Researcher: The target is a nucleotidyl transferase AbiEii/AbiGii toxin family protein from Gordonia.

Target sequence: MFERLQHRSIEDLLVELDGERLRAAHCYFGGGTAMVMRFGEWRVSSDIDFMVSDWAGYKAIRAQIVERGIGVVGALDPLREVIADRYGIRTLVTSGTGPIKFEIVHEGRIAFDPPSQGDEVCGITTLSVGDMVASKLLANDDRWADRALFSRDVIDLAMLPADAAQWSAGRGKAVGAYGPSVDKNLARAVDDLLTRSEWLATCMRELQIETVTDENLRARLADLRAR

Starting minibinder sequence: DELEEYYYLMPPEDRALFLDFLDELEDLDLSDEEVEERFREWYGQSPSGDDDEEVREREIRRVIRILRRLYRYNRRRLLRIIRRLRRRR

Predicted complex (target, then binder):
């Protein structure tokens, strides 16, 4: 059972999804919400982000949704028209804690590895940890300087329990897609938090980081920086 | 912002061509029809092909509506978005 009400609401939605159909399409649960639900709820995260790098799998799911509605992937109650294009499927769904963004994104920058048996939450297959690393490194590179995100990508990278092999594999994919800026912007994002105590405190407050101390988070950021 | 969200869903090859298209919007004084024509040209040149005609046309109409609104009625915001996307490089 999840401690945060927001994550219990996500669980209620996940148990209504057709996990077999999503997995068969190579469509995996990712983003910050998959991470916090799998590895400890260090922050609040409320979006449901599915990602699929296999174009055929993406097209198959999209075709079914366009023809028969979002209900083909699960018992969801959409609050707005489902947008489906070549890059993704997007809508807003009801939940016990209010509207939740629901997305299935075609990941065109990297190819995902098949997740292992342990890569799951609430019966739904997630990205592997290595692919979570890759995903978040690309996200950090895209948006580390955006203050409205409160450094969530680099914080998630610091909290994610990736071993050396998982880190190396994920970094390799991210650098393959974006080049050396991935390393540079990771360092910048870490340094921004470690040298500006008021900013770190703001990020922790806005992201509702309550069970992880400032000291522990700083140590994790320093470790991330050293990799 | 819907335009930035659309951009960040793209792979790098599509992004590079899309920035070229956005440069034309910034540099030129285009009619609604010309904006549509240039967007459709970008869409057709994009390496990320999609052969589902109905999906393609729905995407094109939606994005053109976003672009026309920004270009016609909120040009300063459009220019700010373009500058932000370029700095990301």

Modeller: All structures and binding outcomes here are computed predictions, and none comes from an assay.

Researcher: What does p.Leu9Asp/p.Met10Leu/p.Glu36Gln/p.Ile60Trp do to the starting binder, our template?

Modeller: Predicted binding is greatly reduced, and no reliable complex emerges. In the template, Leu9 of helix 1 rests against target Tyr87, Arg90 and Val105, and Met10 also meets that tyrosine. The other two positions lack steady contacts. Placing a charge in this packed spot is a plausible cause, though not an isolated one.

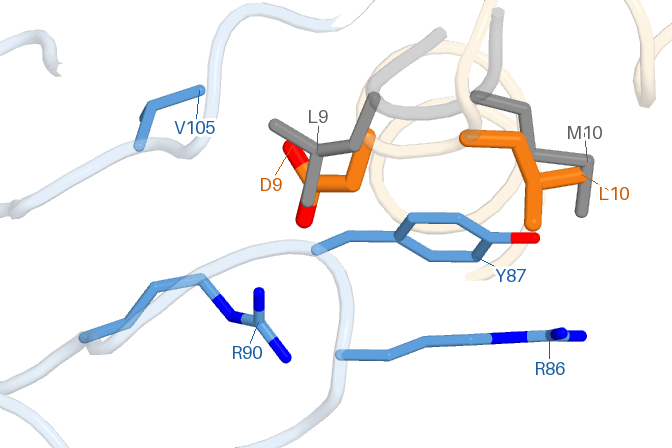
Edits p.Leu9Asp/p.Met10Leu are overlaid on the template's pose near target Tyr87, Arg90 and Val105, with old side chains gray, new ones orange and target residues blue. Dashes in these pictures mark polar contacts in a single prediction; the text goes by what most predictions agree on, which may be fewer bonds.

Researcher: What about p.Tyr6Phe/p.Pro11Ile/p.Pro12Val?

Modeller: The calculation strongly disfavors it and cannot place the binder with confidence. Binder Tyr6 and Pro11 originally lie against target Tyr87, and Pro12 against target Arg109 and Tyr178. Losing both prolines may loosen the turn into helix 2.

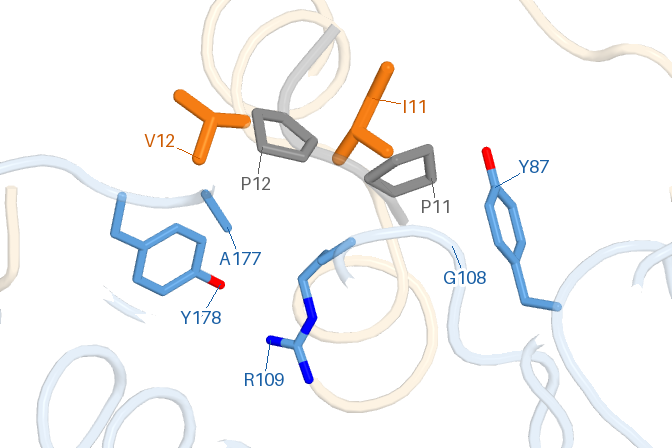
Edits p.Pro11Ile/p.Pro12Val appear with target Tyr87, Arg109 and Tyr178.

Researcher: And p.Leu9Ile/p.Trp42Pro/p.Asp50Ala/p.Glu59Leu?

Modeller: Computed binding goes down sharply, leaving no dependable pose. The template's loop residue Asp50 forms a salt bridge with target Arg62, and its Glu59, in helix 4, forms one with target Arg86. Nonpolar replacements cannot pair with these arginines, and proline may also distort helix 3.

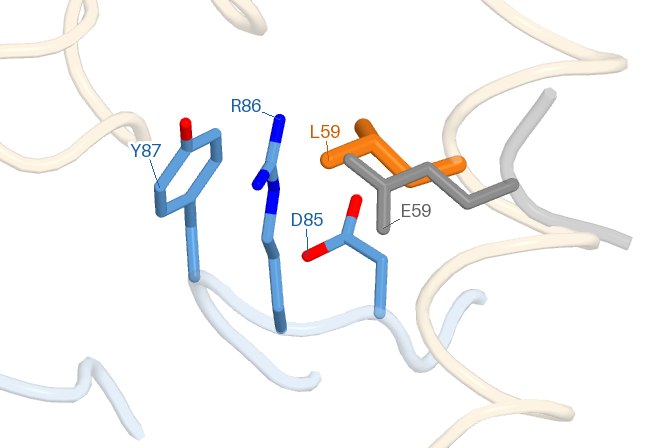
Edit p.Glu59Leu is overlaid on the template's pose beside target Asp85, Arg86 and Tyr87.

Researcher: How does p.Arg15His/p.Trp42Glu/p.Gly49Leu/p.Val55Tyr fare?

Modeller: It is predicted to bind far more weakly. Binder Arg15 originally pairs with target Asp142, while Val55 sits against target Arg62 and Asp85. Tyrosine might crowd that spot, and replacing Gly49 might strain the binder's loop, but without a credible pose these remain guesses.

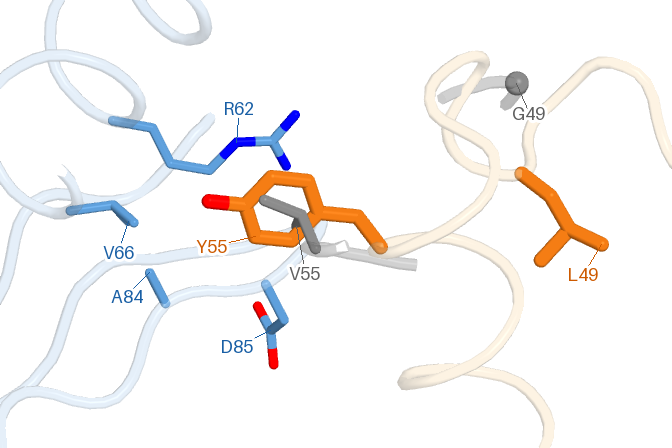
Edits p.Gly49Leu/p.Val55Tyr are shown with target Arg62, Val66 and Asp85.

Researcher: What happens with p.Leu9Ile/p.Pro12His/p.Glu59Arg?

Modeller: This design is expected to reduce affinity greatly, and its placement is uncertain. Besides altering two packing residues, it reverses the charge facing target Arg86, which probably turns attraction into repulsion.

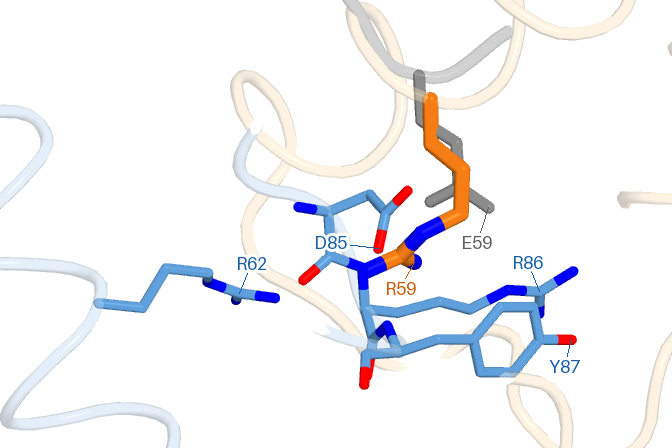
Edit p.Glu59Arg is superimposed on the template's pose near target Asp85 and Arg86.

Researcher: And p.Leu9Val/p.Tyr43Ala?

Modeller: Predicted binding is reduced. Binder Val9 still reaches target Tyr87 and Val105 but loses Arg90. In helix 3, Ala43 only grazes target Arg86, where tyrosine rests against it. Both shorter side chains give up packing, so either could be responsible.

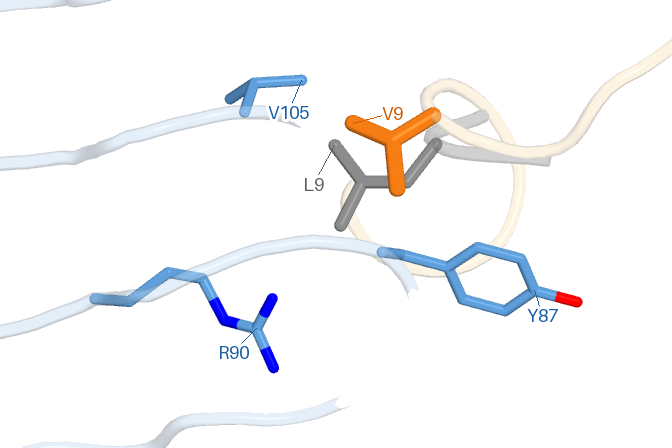
Edit p.Leu9Val appears with target Tyr87, Arg90 and Val105.

Researcher: What does p.Tyr43Phe/p.Arg88Lys give?

Modeller: Predicted binding is essentially unchanged, so the template stays. Binder Phe43 keeps the contact with target Arg86, suggesting that the ring matters more than the hydroxyl. Lys88 in helix 5 gains a salt bridge to target Asp146, while binder Asp50 loses its bridge to target Arg62. Such gains and losses may cancel.

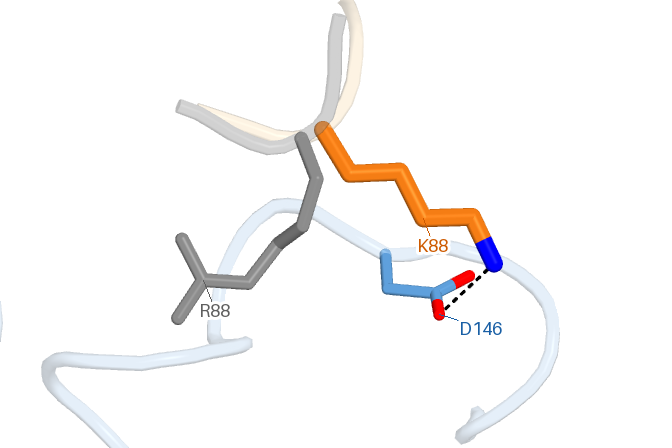
Edit p.Arg88Lys is shown beside target Asp146, with the old binder laid onto the new pose.

Researcher: How about p.Trp42Phe/p.Tyr73Phe?

Modeller: Computed binding holds about level, and neither edit is kept. Binder position 42 only brushes target Arg86 with either ring, and position 73 has no steady contact before or after.

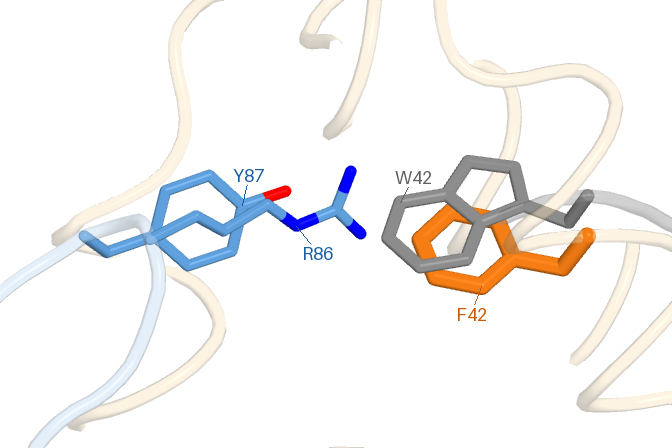
Edit p.Trp42Phe appears near target Arg86 and Tyr87.

Researcher: And p.Tyr6Phe/p.Tyr8Leu/p.Asp51Asn/p.Glu59Phe?

Modeller: It is heavily disfavored by the calculation, with no trustworthy complex. Binder Asp51 and Glu59 lose the charges that pair with target Lys59 and Arg86. That may explain it, although the replaced tyrosines also touch the target, at Tyr87 and Asp142.

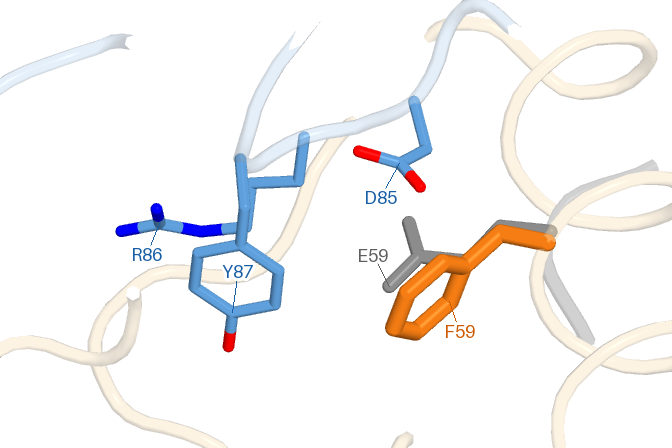
Edit p.Glu59Phe is drawn with target Asp85, Arg86 and Tyr87.

Researcher: What comes of p.Leu28Gln/p.Arg62Tyr?

Modeller: This design is predicted to bind more tightly and becomes the template. The binder's Arg62, in helix 4, lies on target Ile83 and pairs with Asp85, but sits near the like-charged target Arg90. Tyrosine keeps the packing and drops both charge interactions. Elsewhere, binder Glu5 gains a salt bridge to target Arg80. Loop position 28 has no steady contact, yet its contribution cannot be excluded.

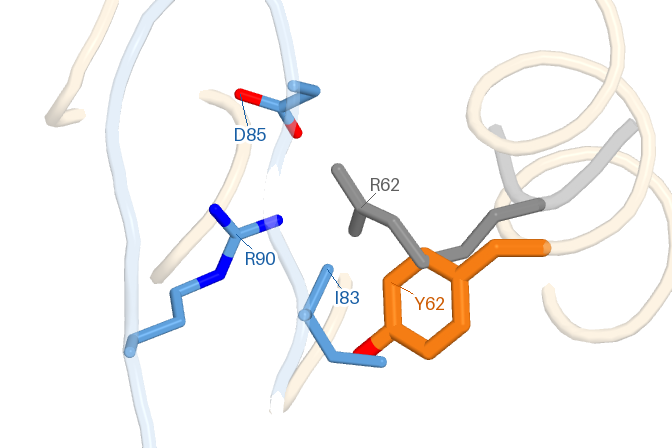
Edit p.Arg62Tyr is shown with target Ile83, Asp85 and Arg90.

Researcher: On that template, what does p.Val55Ala/p.Tyr62Arg/p.Arg68Ile do?

Modeller: Computed binding goes up, and all three edits carry forward. Binder Ala55 gives up most of valine's contact with target Arg62 and Asp85, while binder Asp50 regains its bridge to that arginine and settles against target Trp55. Perhaps the smaller residue gives the loop room. Position 68 makes no steady contact. With arginine back on target Ile83 and near Arg90, tyrosine at binder position 62 appears dispensable.

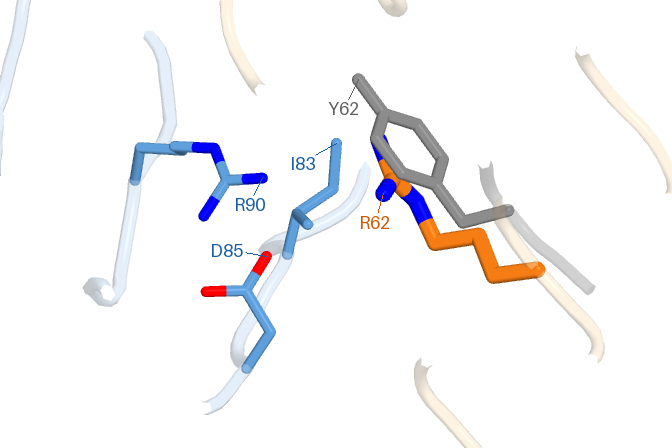
Edit p.Tyr62Arg appears beside target Ile83, Asp85 and Arg90.

Researcher: What about p.Tyr6Asp/p.Tyr43Glu/p.Asp50Gln/p.Arg58Tyr?

Modeller: Expected affinity falls steeply, and the pose is unresolved. The binder loses the rings that lie against target Tyr87 and Arg86, along with a charge paired with target Arg62. Replacing binder Arg58, which touches target Val66, could ease repulsion from target Arg62, but any such benefit seems overwhelmed.

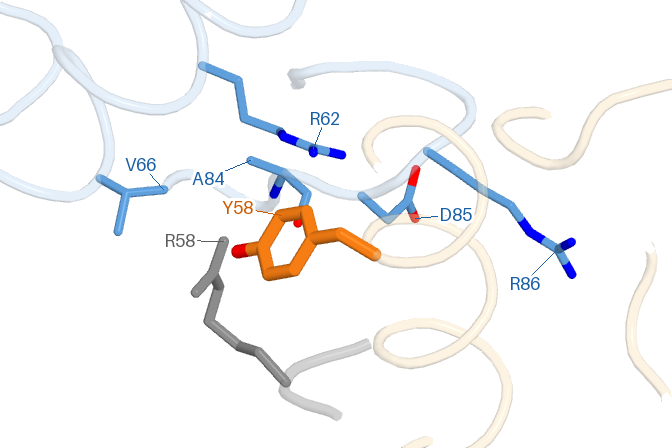
Edit p.Arg58Tyr is overlaid on the template's pose near target Arg62 and Val66.

Researcher: And p.Leu9Ile/p.Leu19Gln/p.Phe39Tyr/p.Gly44Glu?

Modeller: Predicted binding is improved, making this the new template. Binder Ile9 meets target Tyr87 and Arg90 just as leucine does, and the other edits, in helices 2 and 3, make no steady contacts. Binder Pro12 trades target Tyr178 for Asp142, but the contacts do not clearly explain the gain. The result does suggest that the earlier designs containing Ile9 suffer from their other edits.

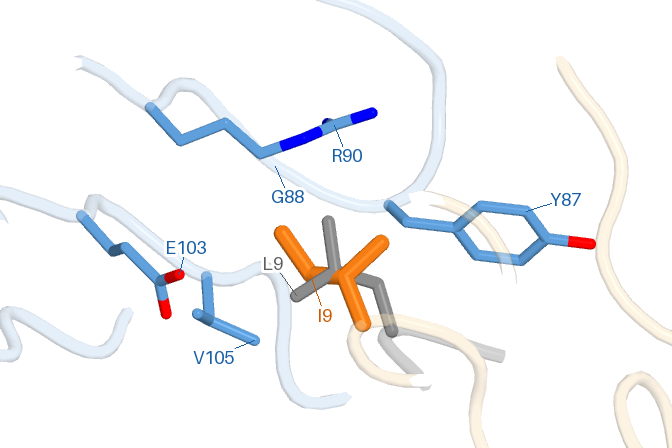
Edit p.Leu9Ile is drawn with target Tyr87, Arg90 and Val105.

Researcher: How does p.Trp42Arg/p.Ser46Phe/p.Glu59Gln compare?

Modeller: It is predicted to bind much more weakly, in a shifted pose. Binder Gln59 touches target Asp85 and Tyr87 but lacks glutamate's salt bridge to target Arg86 and its hydrogen bond to that residue's backbone. Binder positions 42 and 43 also lose their packing on the same arginine, so a weakened grip there is a likely cause.

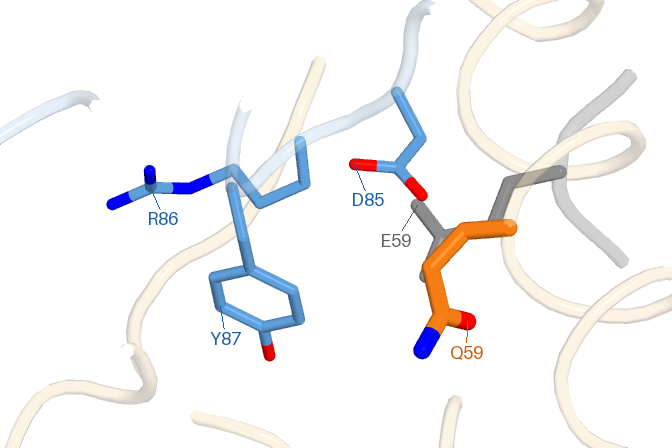
Edit p.Glu59Gln appears with target Asp85, Arg86 and Tyr87.

Researcher: What happens with p.Tyr6Phe/p.Asp51Lys/p.Arg58Lys/p.Arg89Lys?

Modeller: Computed binding drops a long way. Binder Asp51 hydrogen-bonds to target Trp55 and pairs with Lys59, whereas lysine does neither and may be repelled. Binder Lys58 also loses the contact with target Val66. Phe6 still rests on target Tyr87 and position 89 stays uninvolved, so those edits look less suspect.

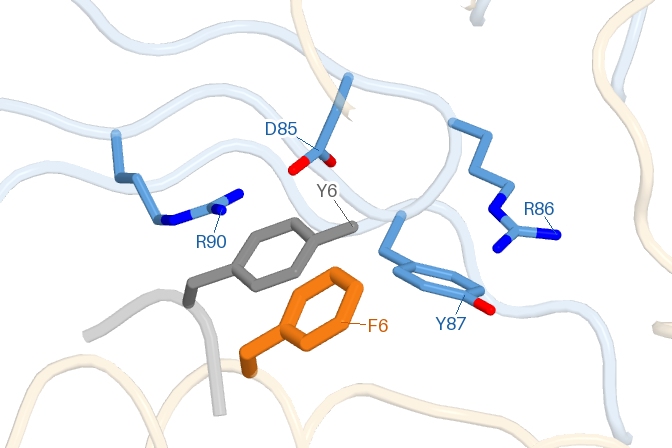
Edit p.Tyr6Phe is shown near target Asp85, Arg86, Tyr87 and Arg90.

Researcher: And p.Pro12Tyr/p.Arg89Phe?

Modeller: The calculation shows no real preference, so the template stands. Binder Tyr12 lies against target Asp142 as proline does, and the terminal residue has no steady contact either way. Position 12 apparently does not require proline.

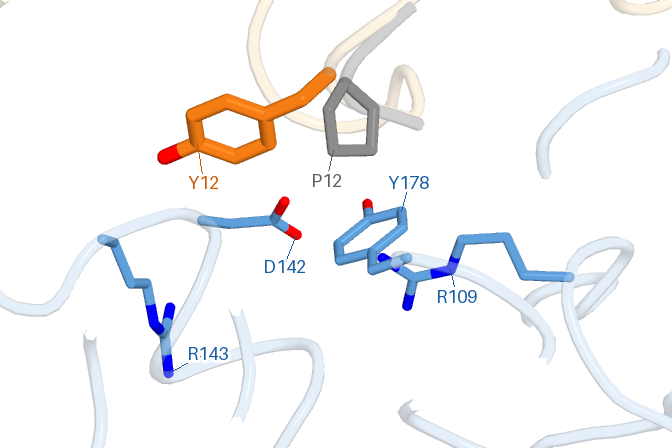
Edit p.Pro12Tyr appears with target Arg109, Asp142 and Tyr178.

Researcher: What does p.Asp50Glu/p.Asp51Ser/p.Arg62Pro do?

Modeller: It is expected to reduce affinity substantially, and the binder shifts. Its Glu50 keeps the bridge to target Arg62 but loses the packing on target Trp55 and Arg86, while Ser51 makes no steady contact. Binder Pro62 still touches target Ile83, though it may disrupt helix 4.

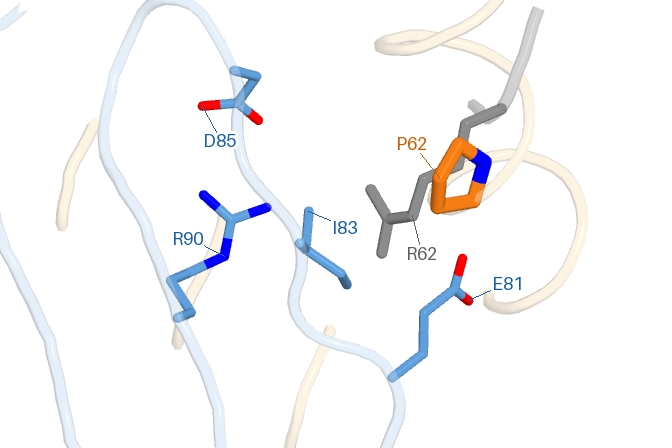
Edit p.Arg62Pro is drawn beside target Ile83, Asp85 and Arg90.

Researcher: Which design is best overall?

Modeller: The one carrying p.Leu9Ile/p.Leu19Gln/p.Leu28Gln/p.Phe39Tyr/p.Gly44Glu/p.Val55Ala/p.Arg68Ile. It is predicted to bind far more tightly than the start, with a confidently modelled interface.

Final sequence: DELEEYYYIMPPEDRALFQDFLDELEDQDLSDEEVEERYREWYEQSPSGDDDEEAREREIRRVIRILIRLYRYNRRRLLRIIRRLRRRR

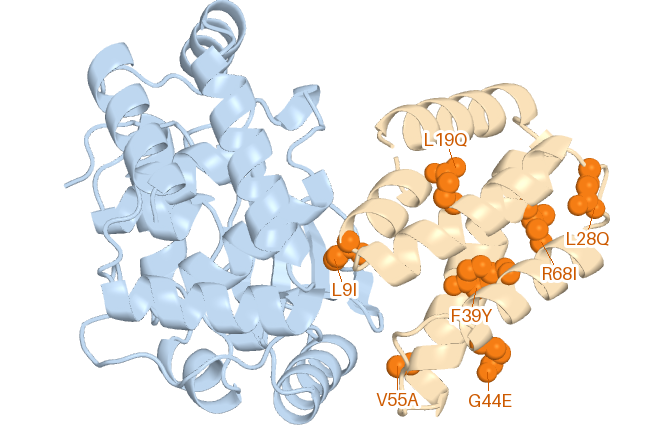
The final complex shows the target in pale blue and the binder in pale orange, with side chains that differ from the start as orange spheres.

Researcher: What does this target want from a binder?

Modeller: The predictions favor acidic side chains facing its basic residues. Binder Glu59 engages target Arg86, Asp50 and Asp52 pair with target Arg62, and Asp51 meets target Lys59 and Trp55. Further salt bridges link binder Glu5 to target Arg80 and binder Arg88 to target Asp146.

They also favor enclosing target Tyr87 with binder Tyr6, Met10, Pro11, a hydrogen-bonding Asp14, and leucine or isoleucine at position 9. Aromatic rings at binder positions 42 and 43 suit target Arg86, with phenylalanine tolerated at either. Alanine at binder position 55 is compatible with improved predicted binding, as is arginine or tyrosine at 62.

The calculation disfavors every design that replaces binder Asp50, Asp51 or Glu59, even conservatively. It also disfavors those with a shorter or charged residue at 9 or 43, a charge at 42, or proline at 42 or 62. Because the edits always come in groups, these preferences are inferences, but together they favor preserving the acidic loop and the contacts around target Arg86 and Tyr87.